# Nanobody recognition of an Agromyces copper chaperone

The target was a copper chaperone from *Agromyces atrinae*. Its binding site comprised a glutamate-rich helix, the loop and strand that follow it, and a few residues from other loops.

Target sequence: MTERPTLPMASGGGCACCATDSASTPATTTDAAVATTVGVTGMTCENCVKHVTEELEGIAGVEGVDIELVVGGTSTVTIASADVISEGDIAAAIAEAGYEVAPV

Starting nanobody sequence: QVQLVESGGGLVQAGGSLRLSCAASGSISDVLNTGWYRQAPGKQRELVATINKRGSIYYADSVKGRFTISRDNAKNTVYLQMNSLKPEDTAVYYCRHRMWDGYYSVDYWGQGTQVTVSS

Modelled complex:
Amino acid sequence: MTERPTLPMASGGGCACCATDSASTPATTTDAAVATTVGVTGMTCENCVKHVTEELEGIAGVEGVDIELVVGGTSTVTIASADVISEGDIAAAIAEAGYEVAPV
Amino acid sequence: QVQLVESGGGLVQAGGSLRLSCAASGSISDVLNTGWYRQAPGKQRELVATINKRGSIYYADSVKGRFTISRDNAKNTVYLQMNSLKPEDTAVYYCRHRMWDGYYSVDYWGQGTQVTVSS
């Protein structure tokens, strides 16, 4: 079996922001009560990422949006929020930005 | 190059009021979201209130109706008006700006201000 774990903490790419914010522990991902992951198709560049981020952050209770862009495929959008955000609100925000929700 | 400074904390009796300020300085650009968080001793940090770029506001249920978040863009300052304070509101209060840096969003946190509510 040559399978790598989905996201090992040993990967340095995920910790850059933690190191720069001078936090003694990288616990910022646990501050939000809810984390929601959705797929989005149709994004092609940084402006697409910014538009989707802005639309999702426009939903009350969203604390942050992180997007892993996959050009030509399904990009992964992670939404940190205080409460559960309805799938309808998420889909509406993504549609306002001009894209579509897809299964991850 | 962004610095956040909280102020307005202190000791207050139950039922009293305090107004927290979060002043931002430095290279302030696309602020997507500003939030007030608090952390009581021995507990995890929790969200108190947010105000986003579009002016939409969220309050945690525990503070709804008592706390009011507001923003003064001319002063790059976000406020938290805390009324009808309770001993359970005792915590260190932090502000956070989430800003677009051109590639992804980045969080900036203040150092925190102590709020103590005596019974």

All structures and binding effects described here were computed, and experiments would be needed to confirm them. Residues are numbered sequentially along each chain, without an antibody numbering scheme. Every swap was made in the binder, starting from the running best.

## CDR2 and CDR1 along the helix and strand

Once T50I was made in round 1, the predicted interaction with the target was strengthened. Threonine had made no steady contact, whereas isoleucine packed against target E63, probably covering the nonpolar stem of that glutamate. Binder N33 also exchanged its hydrogen bond to the target V62 backbone for bonds to E57 and the E63 backbone, while binder Y58 lost its bond to target D83. The swap was kept.

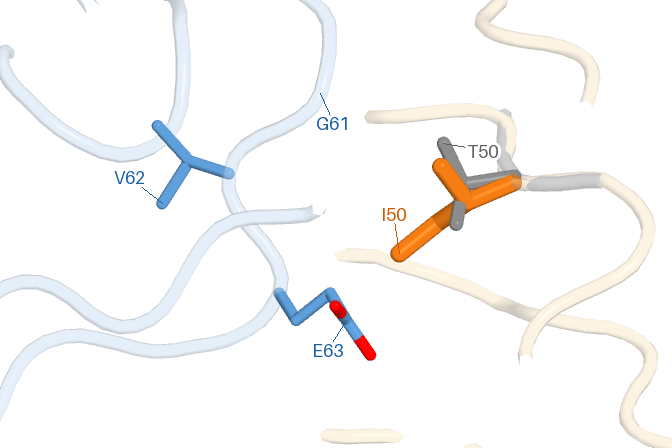
T50I beside target G61, V62 and E63, with the old side chain gray, the new one orange and target residues blue. Throughout, dashed lines are the polar contacts of just the one model drawn; the text goes by what most predictions agree on, which may be fewer bonds.

For D30Y, L32Y and R98T in round 2, the computed guess was that binding weakened greatly. Binder D30 had formed a salt bridge with target K50, L32 had rested on target E57, and R98 had paired with target E57 and D66. The variant could not be placed reliably. Lost charge pairing was a plausible cause, as was crowding by the tyrosines.

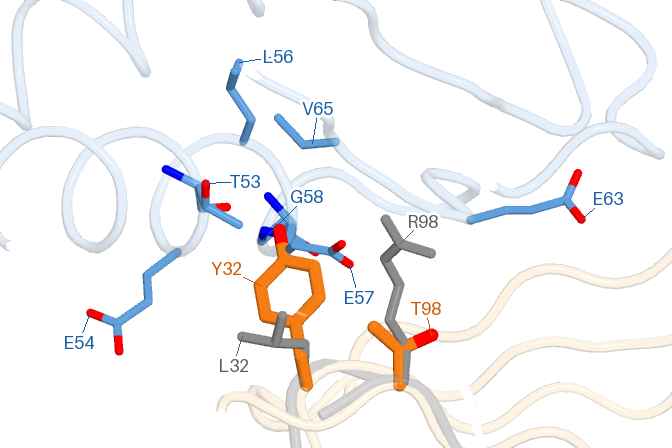
R98T and L32Y near target T53, E54, E57 and V65.

What the N52Y, I57R and G102A variant did to predicted binding in round 3 was reduce it sharply. Binder N52 had hydrogen-bonded to the backbone of target E57 and G58, while the other two residues had only grazed the target. No dependable pose emerged. A tyrosine may not have fitted so close to the backbone, though its effect was not isolated.

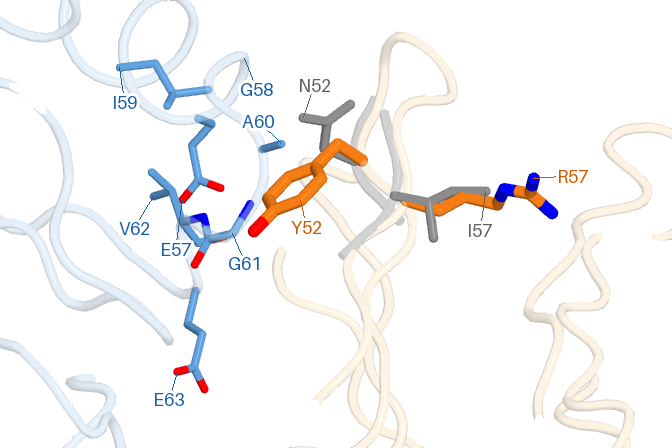
N52Y and I57R along the target segment from E57 to E63.

## CDR3 and the rim of the site

In round 4, the S105P and D107N mutations boosted predicted affinity. Both positions touched the target only lightly before and after, ending near target V65 and A27, respectively. Elsewhere, binder R98 gained packing on target E57 and lost its salt bridge to D66, and binder N52 settled against target G58. Proline may have stiffened the loop, and asparagine removed a negative charge facing an acidic protein. Both swaps were carried forward.

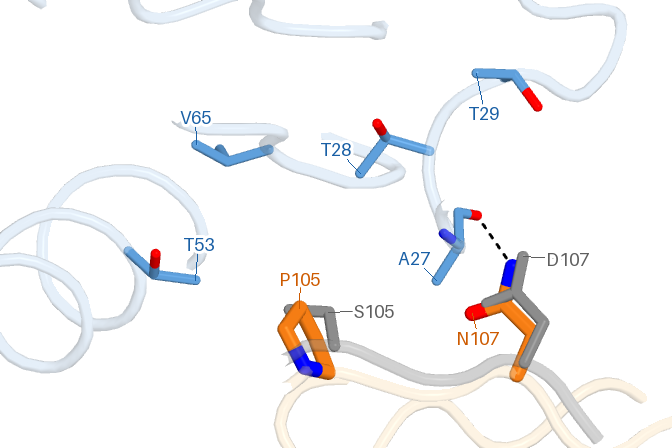
S105P and D107N near target A27, T28, T53 and V65.

Modelled binding, given I50S and Y103W in round 5, dropped. The tryptophan preserved the tyrosine's contact with target E46 and also reached L7. Serine, however, gave up the packing on target E63, and binder N33 lost its bond to that residue's backbone. Together with round 1, this pointed to position 50 as the likelier cause.

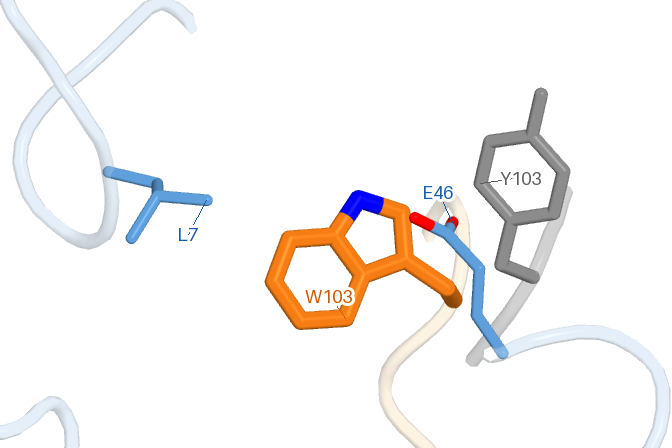
Y103W beside target L7 and E46.

Once S56A, D101E and Y104I were made in round 6, the computed interaction became stronger. Alanine lay against target A60 just as serine had, and positions 101 and 104 made no lasting contact in either form. The gain may have been indirect, because binder Y103 now hydrogen-bonded to target N47 and packed against N47 and K50. All three swaps joined the running best.

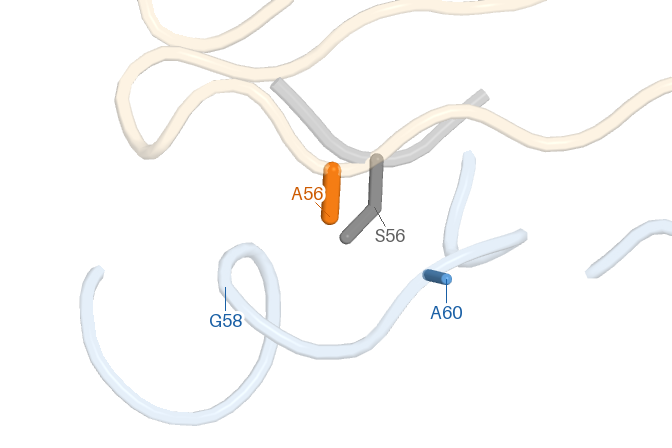
S56A beside target G58 and A60.

## The face of the helix

The prediction for R54E in round 7 was that it weakened binding severely. Arginine had lain against target E55 and G58 and formed a salt bridge with E55. With glutamate, the binder found no reliable placement. This lone swap most likely turned an attraction at the helix end into a repulsion.

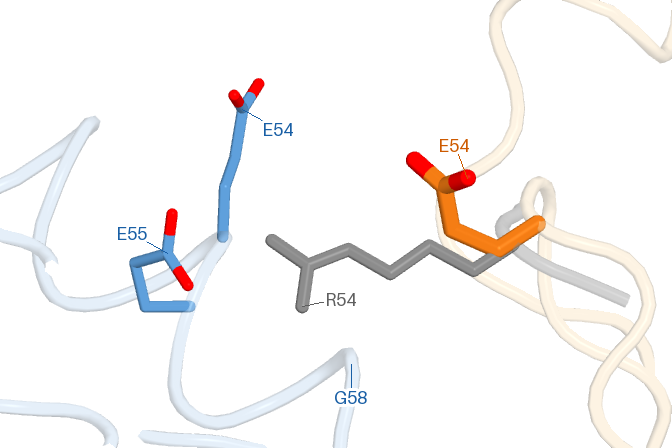
R54E near target E54, E55 and G58.

What W100R, Y103K and P105F did in round 8 was cut predicted binding far below that of the running best. Binder W100 had covered target K50, T53 and E54 and hydrogen-bonded to E54, but arginine retained only K50. Lysine at 103 retained only target E46. Although phenylalanine reached target T53, the pose shifted, and binder D30 and K53 lost their salt bridges to target K50 and E54. Added positive charge apparently could not replace broad aromatic surfaces, though the phenylalanine may have shared the blame.

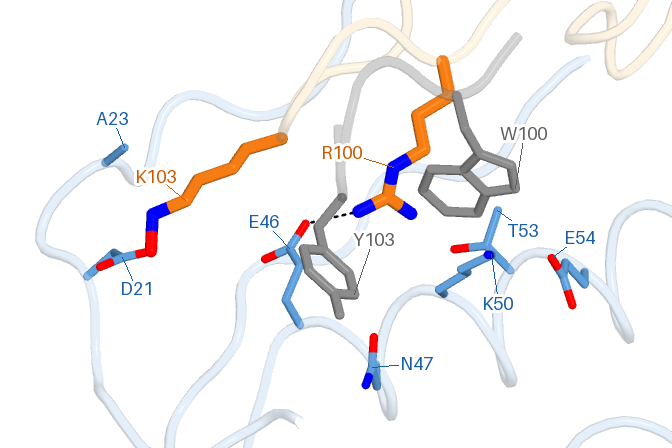
W100R and Y103K along target E46, N47, K50, T53 and E54.

The L32Q and P105S mutations of round 9 compromised predicted affinity. Leucine had packed against target E54 and E57, whereas the more polar glutamine merely brushed T53 and E57. Serine, like proline, scarcely met target V65. Binder N52 and R98 lost the packing gained in round 4, which was consistent with proline shaping the interface indirectly but did not prove it.

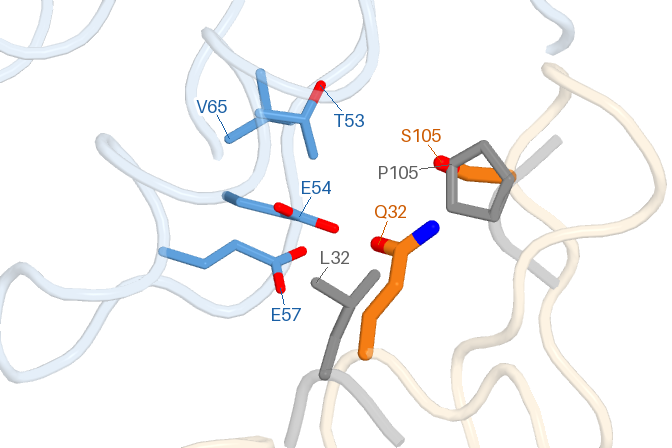
L32Q and P105S near target T53, E54, E57 and V65.

## CDR3 beside the strand

Given I104R and N107D in round 10, computed binding fell. Neither residue at 104 held a steady contact, and both residues at 107 only skimmed target T28. Binder R98 stopped packing against target E57, but the contacts otherwise offered little explanation.

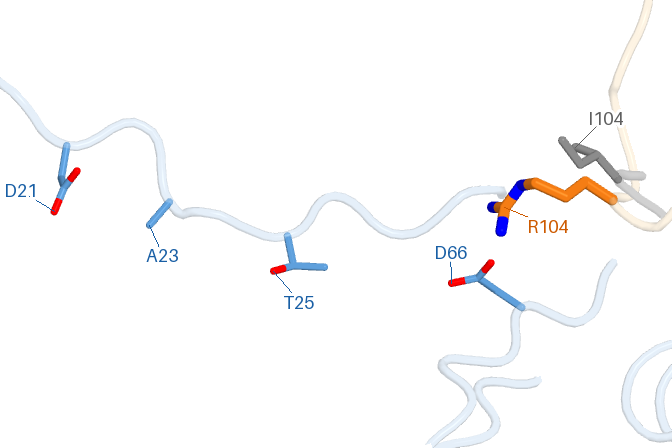
I104R with target D21, A23, T25 and D66.

Once R96S, R98E and Y103R were made in round 11, the predicted interaction was badly undermined. Binder R96 and R98 had hydrogen-bonded to the backbone of target E63 and V65, respectively, and R98 had also paired with target E57. The swaps removed both arginines, along with the ring lying on the helix, and no trustworthy pose remained. A glutamate facing target E57 probably added repulsion.

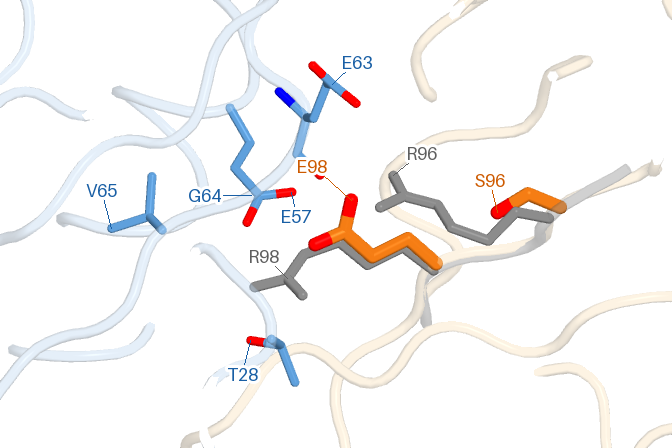
R96S and R98E near target E57, E63, G64 and V65.

For I50T, I57L and R98K in round 12, the expectation was much weaker binding. Lysine still lay against target E57 but lacked arginine's salt bridge, its contact with G64 and its bond to the V65 backbone. Threonine surrendered the packing on target E63, while position 57 stayed barely in touch with target A60. Arginine's forked, hydrogen-bonding head thus seemed to matter beyond its charge, although undoing T50I probably contributed too.

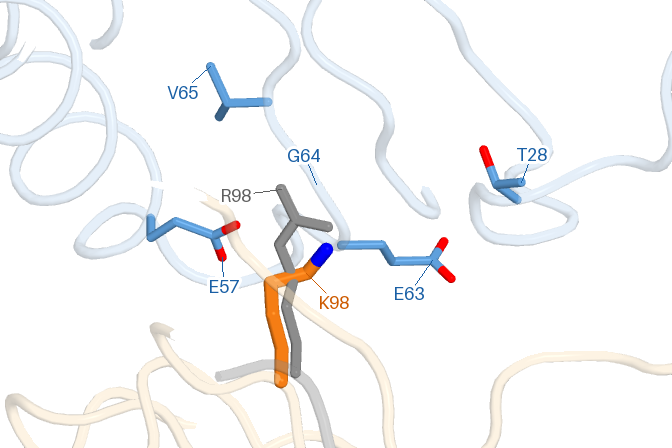
R98K beside target E57, G64 and V65.

## The helix ends and outlying loops

What Y58D did to modelled binding in round 13 was reduce it. The tyrosine had spanned target G61, A82 and D83. Aspartate kept only G61 and, together with binder D61, brought negative charge close to target D83. The salt bridge from binder D30 to target K50 also disappeared. Lost surface and repulsion probably acted together.

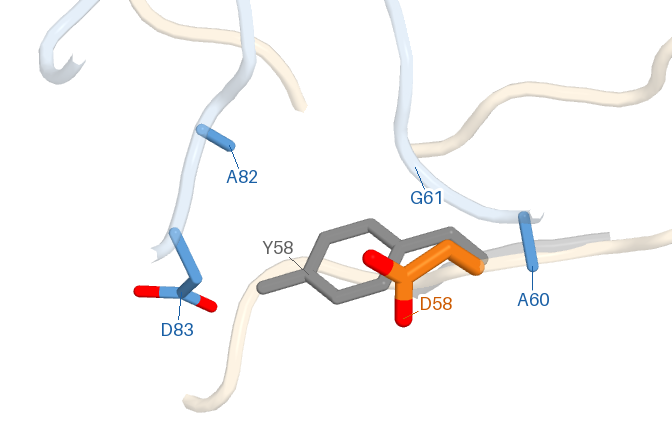
Y58D among target A60, G61, A82 and D83.

In round 14, the Y103R mutation lowered predicted affinity. Arginine gained a salt bridge with target E46 but lost the tyrosine's hydrogen bond to N47 and its packing on N47 and K50. An ion pair at this edge was evidently worth less than the ring's broader fit.

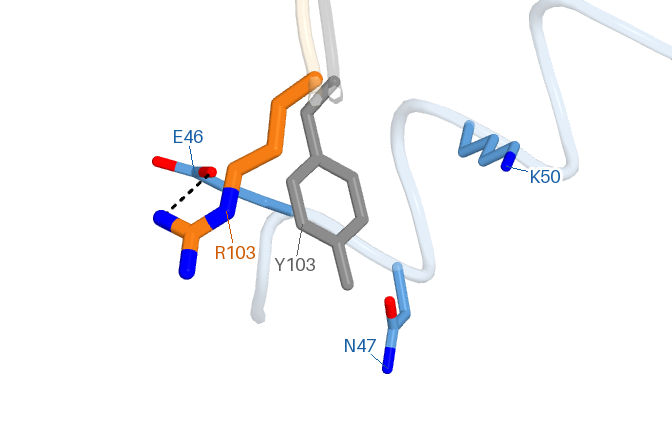
Y103R beside target E46, N47 and K50.

Predicted binding, given N52D in round 15, dropped steeply. Asparagine had hydrogen-bonded to the backbone of target E57 and G58, which aspartate hardly touched, and binder R54 and A56 lost their packing as well. The two side chains are nearly the same size, so chemistry was the likely cause: carbonyls at a helix end need a hydrogen-bond donor, which an amide supplies and a carboxylate cannot.

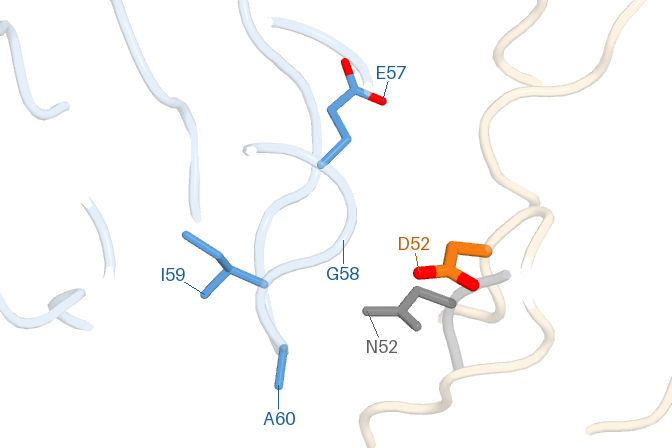
N52D beside target E57, G58, I59 and A60.

Once V106L and N107L were made in round 16, the computed interaction stayed about level with that of the running best. The pose shifted, with position 106 trading a glancing contact on target T25 for one on P5, and position 107 brushing target E3 and T29 as well as T28. Neither leucine found a firm seat, and the swaps were not kept.

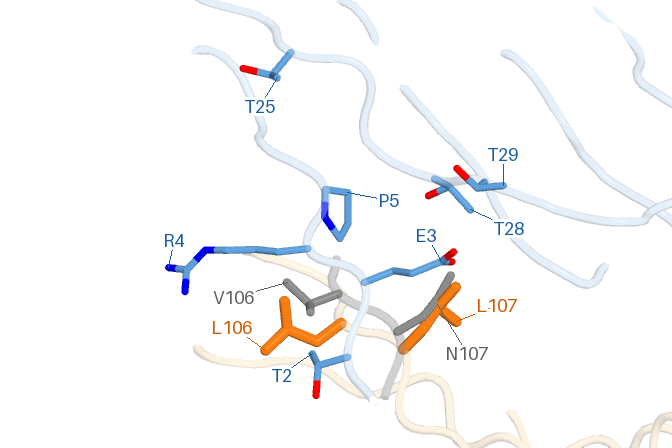
V106L and N107L near target E3, P5, T25, T28 and T29.

## The interface as a whole

The overall best was the design from round 6, carrying T50I, S56A, D101E, Y104I, S105P and D107N. It was predicted to bind far better than the starting nanobody, with moderate confidence in the modelled interface.

Final sequence: QVQLVESGGGLVQAGGSLRLSCAASGSISDVLNTGWYRQAPGKQRELVAIINKRGAIYYADSVKGRFTISRDNAKNTVYLQMNSLKPEDTAVYYCRHRMWEGYIPVNYWGQGTQVTVSS

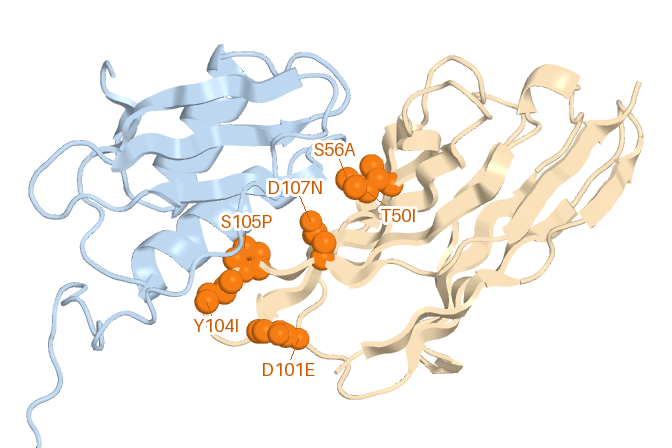
The final complex, with the target pale blue, the binder pale orange and the side chains that differ from the start as orange spheres.

The predictions favored positive charges and hydrogen-bond donors in specific places: binder R54 against target E55, binder R98 between target E57 and the strand, and the binder N52 amide at the helix end. Binder D30, N33, K53 and R96 added polar contacts, though none was tested alone. Packing favored isoleucine at 50, which joined binder Y37 and L47 around target E63, and tyrosines at 58 and 103. Binder L32, W100 and P105 had support only from combined swaps.

The predictions disfavored acidic residues at 52, 54 and 58, small polar residues at 50, and every variant that replaced R98. Despite the target's acidity, they also disfavored trading the aromatic rings on its helix for extra positive charge.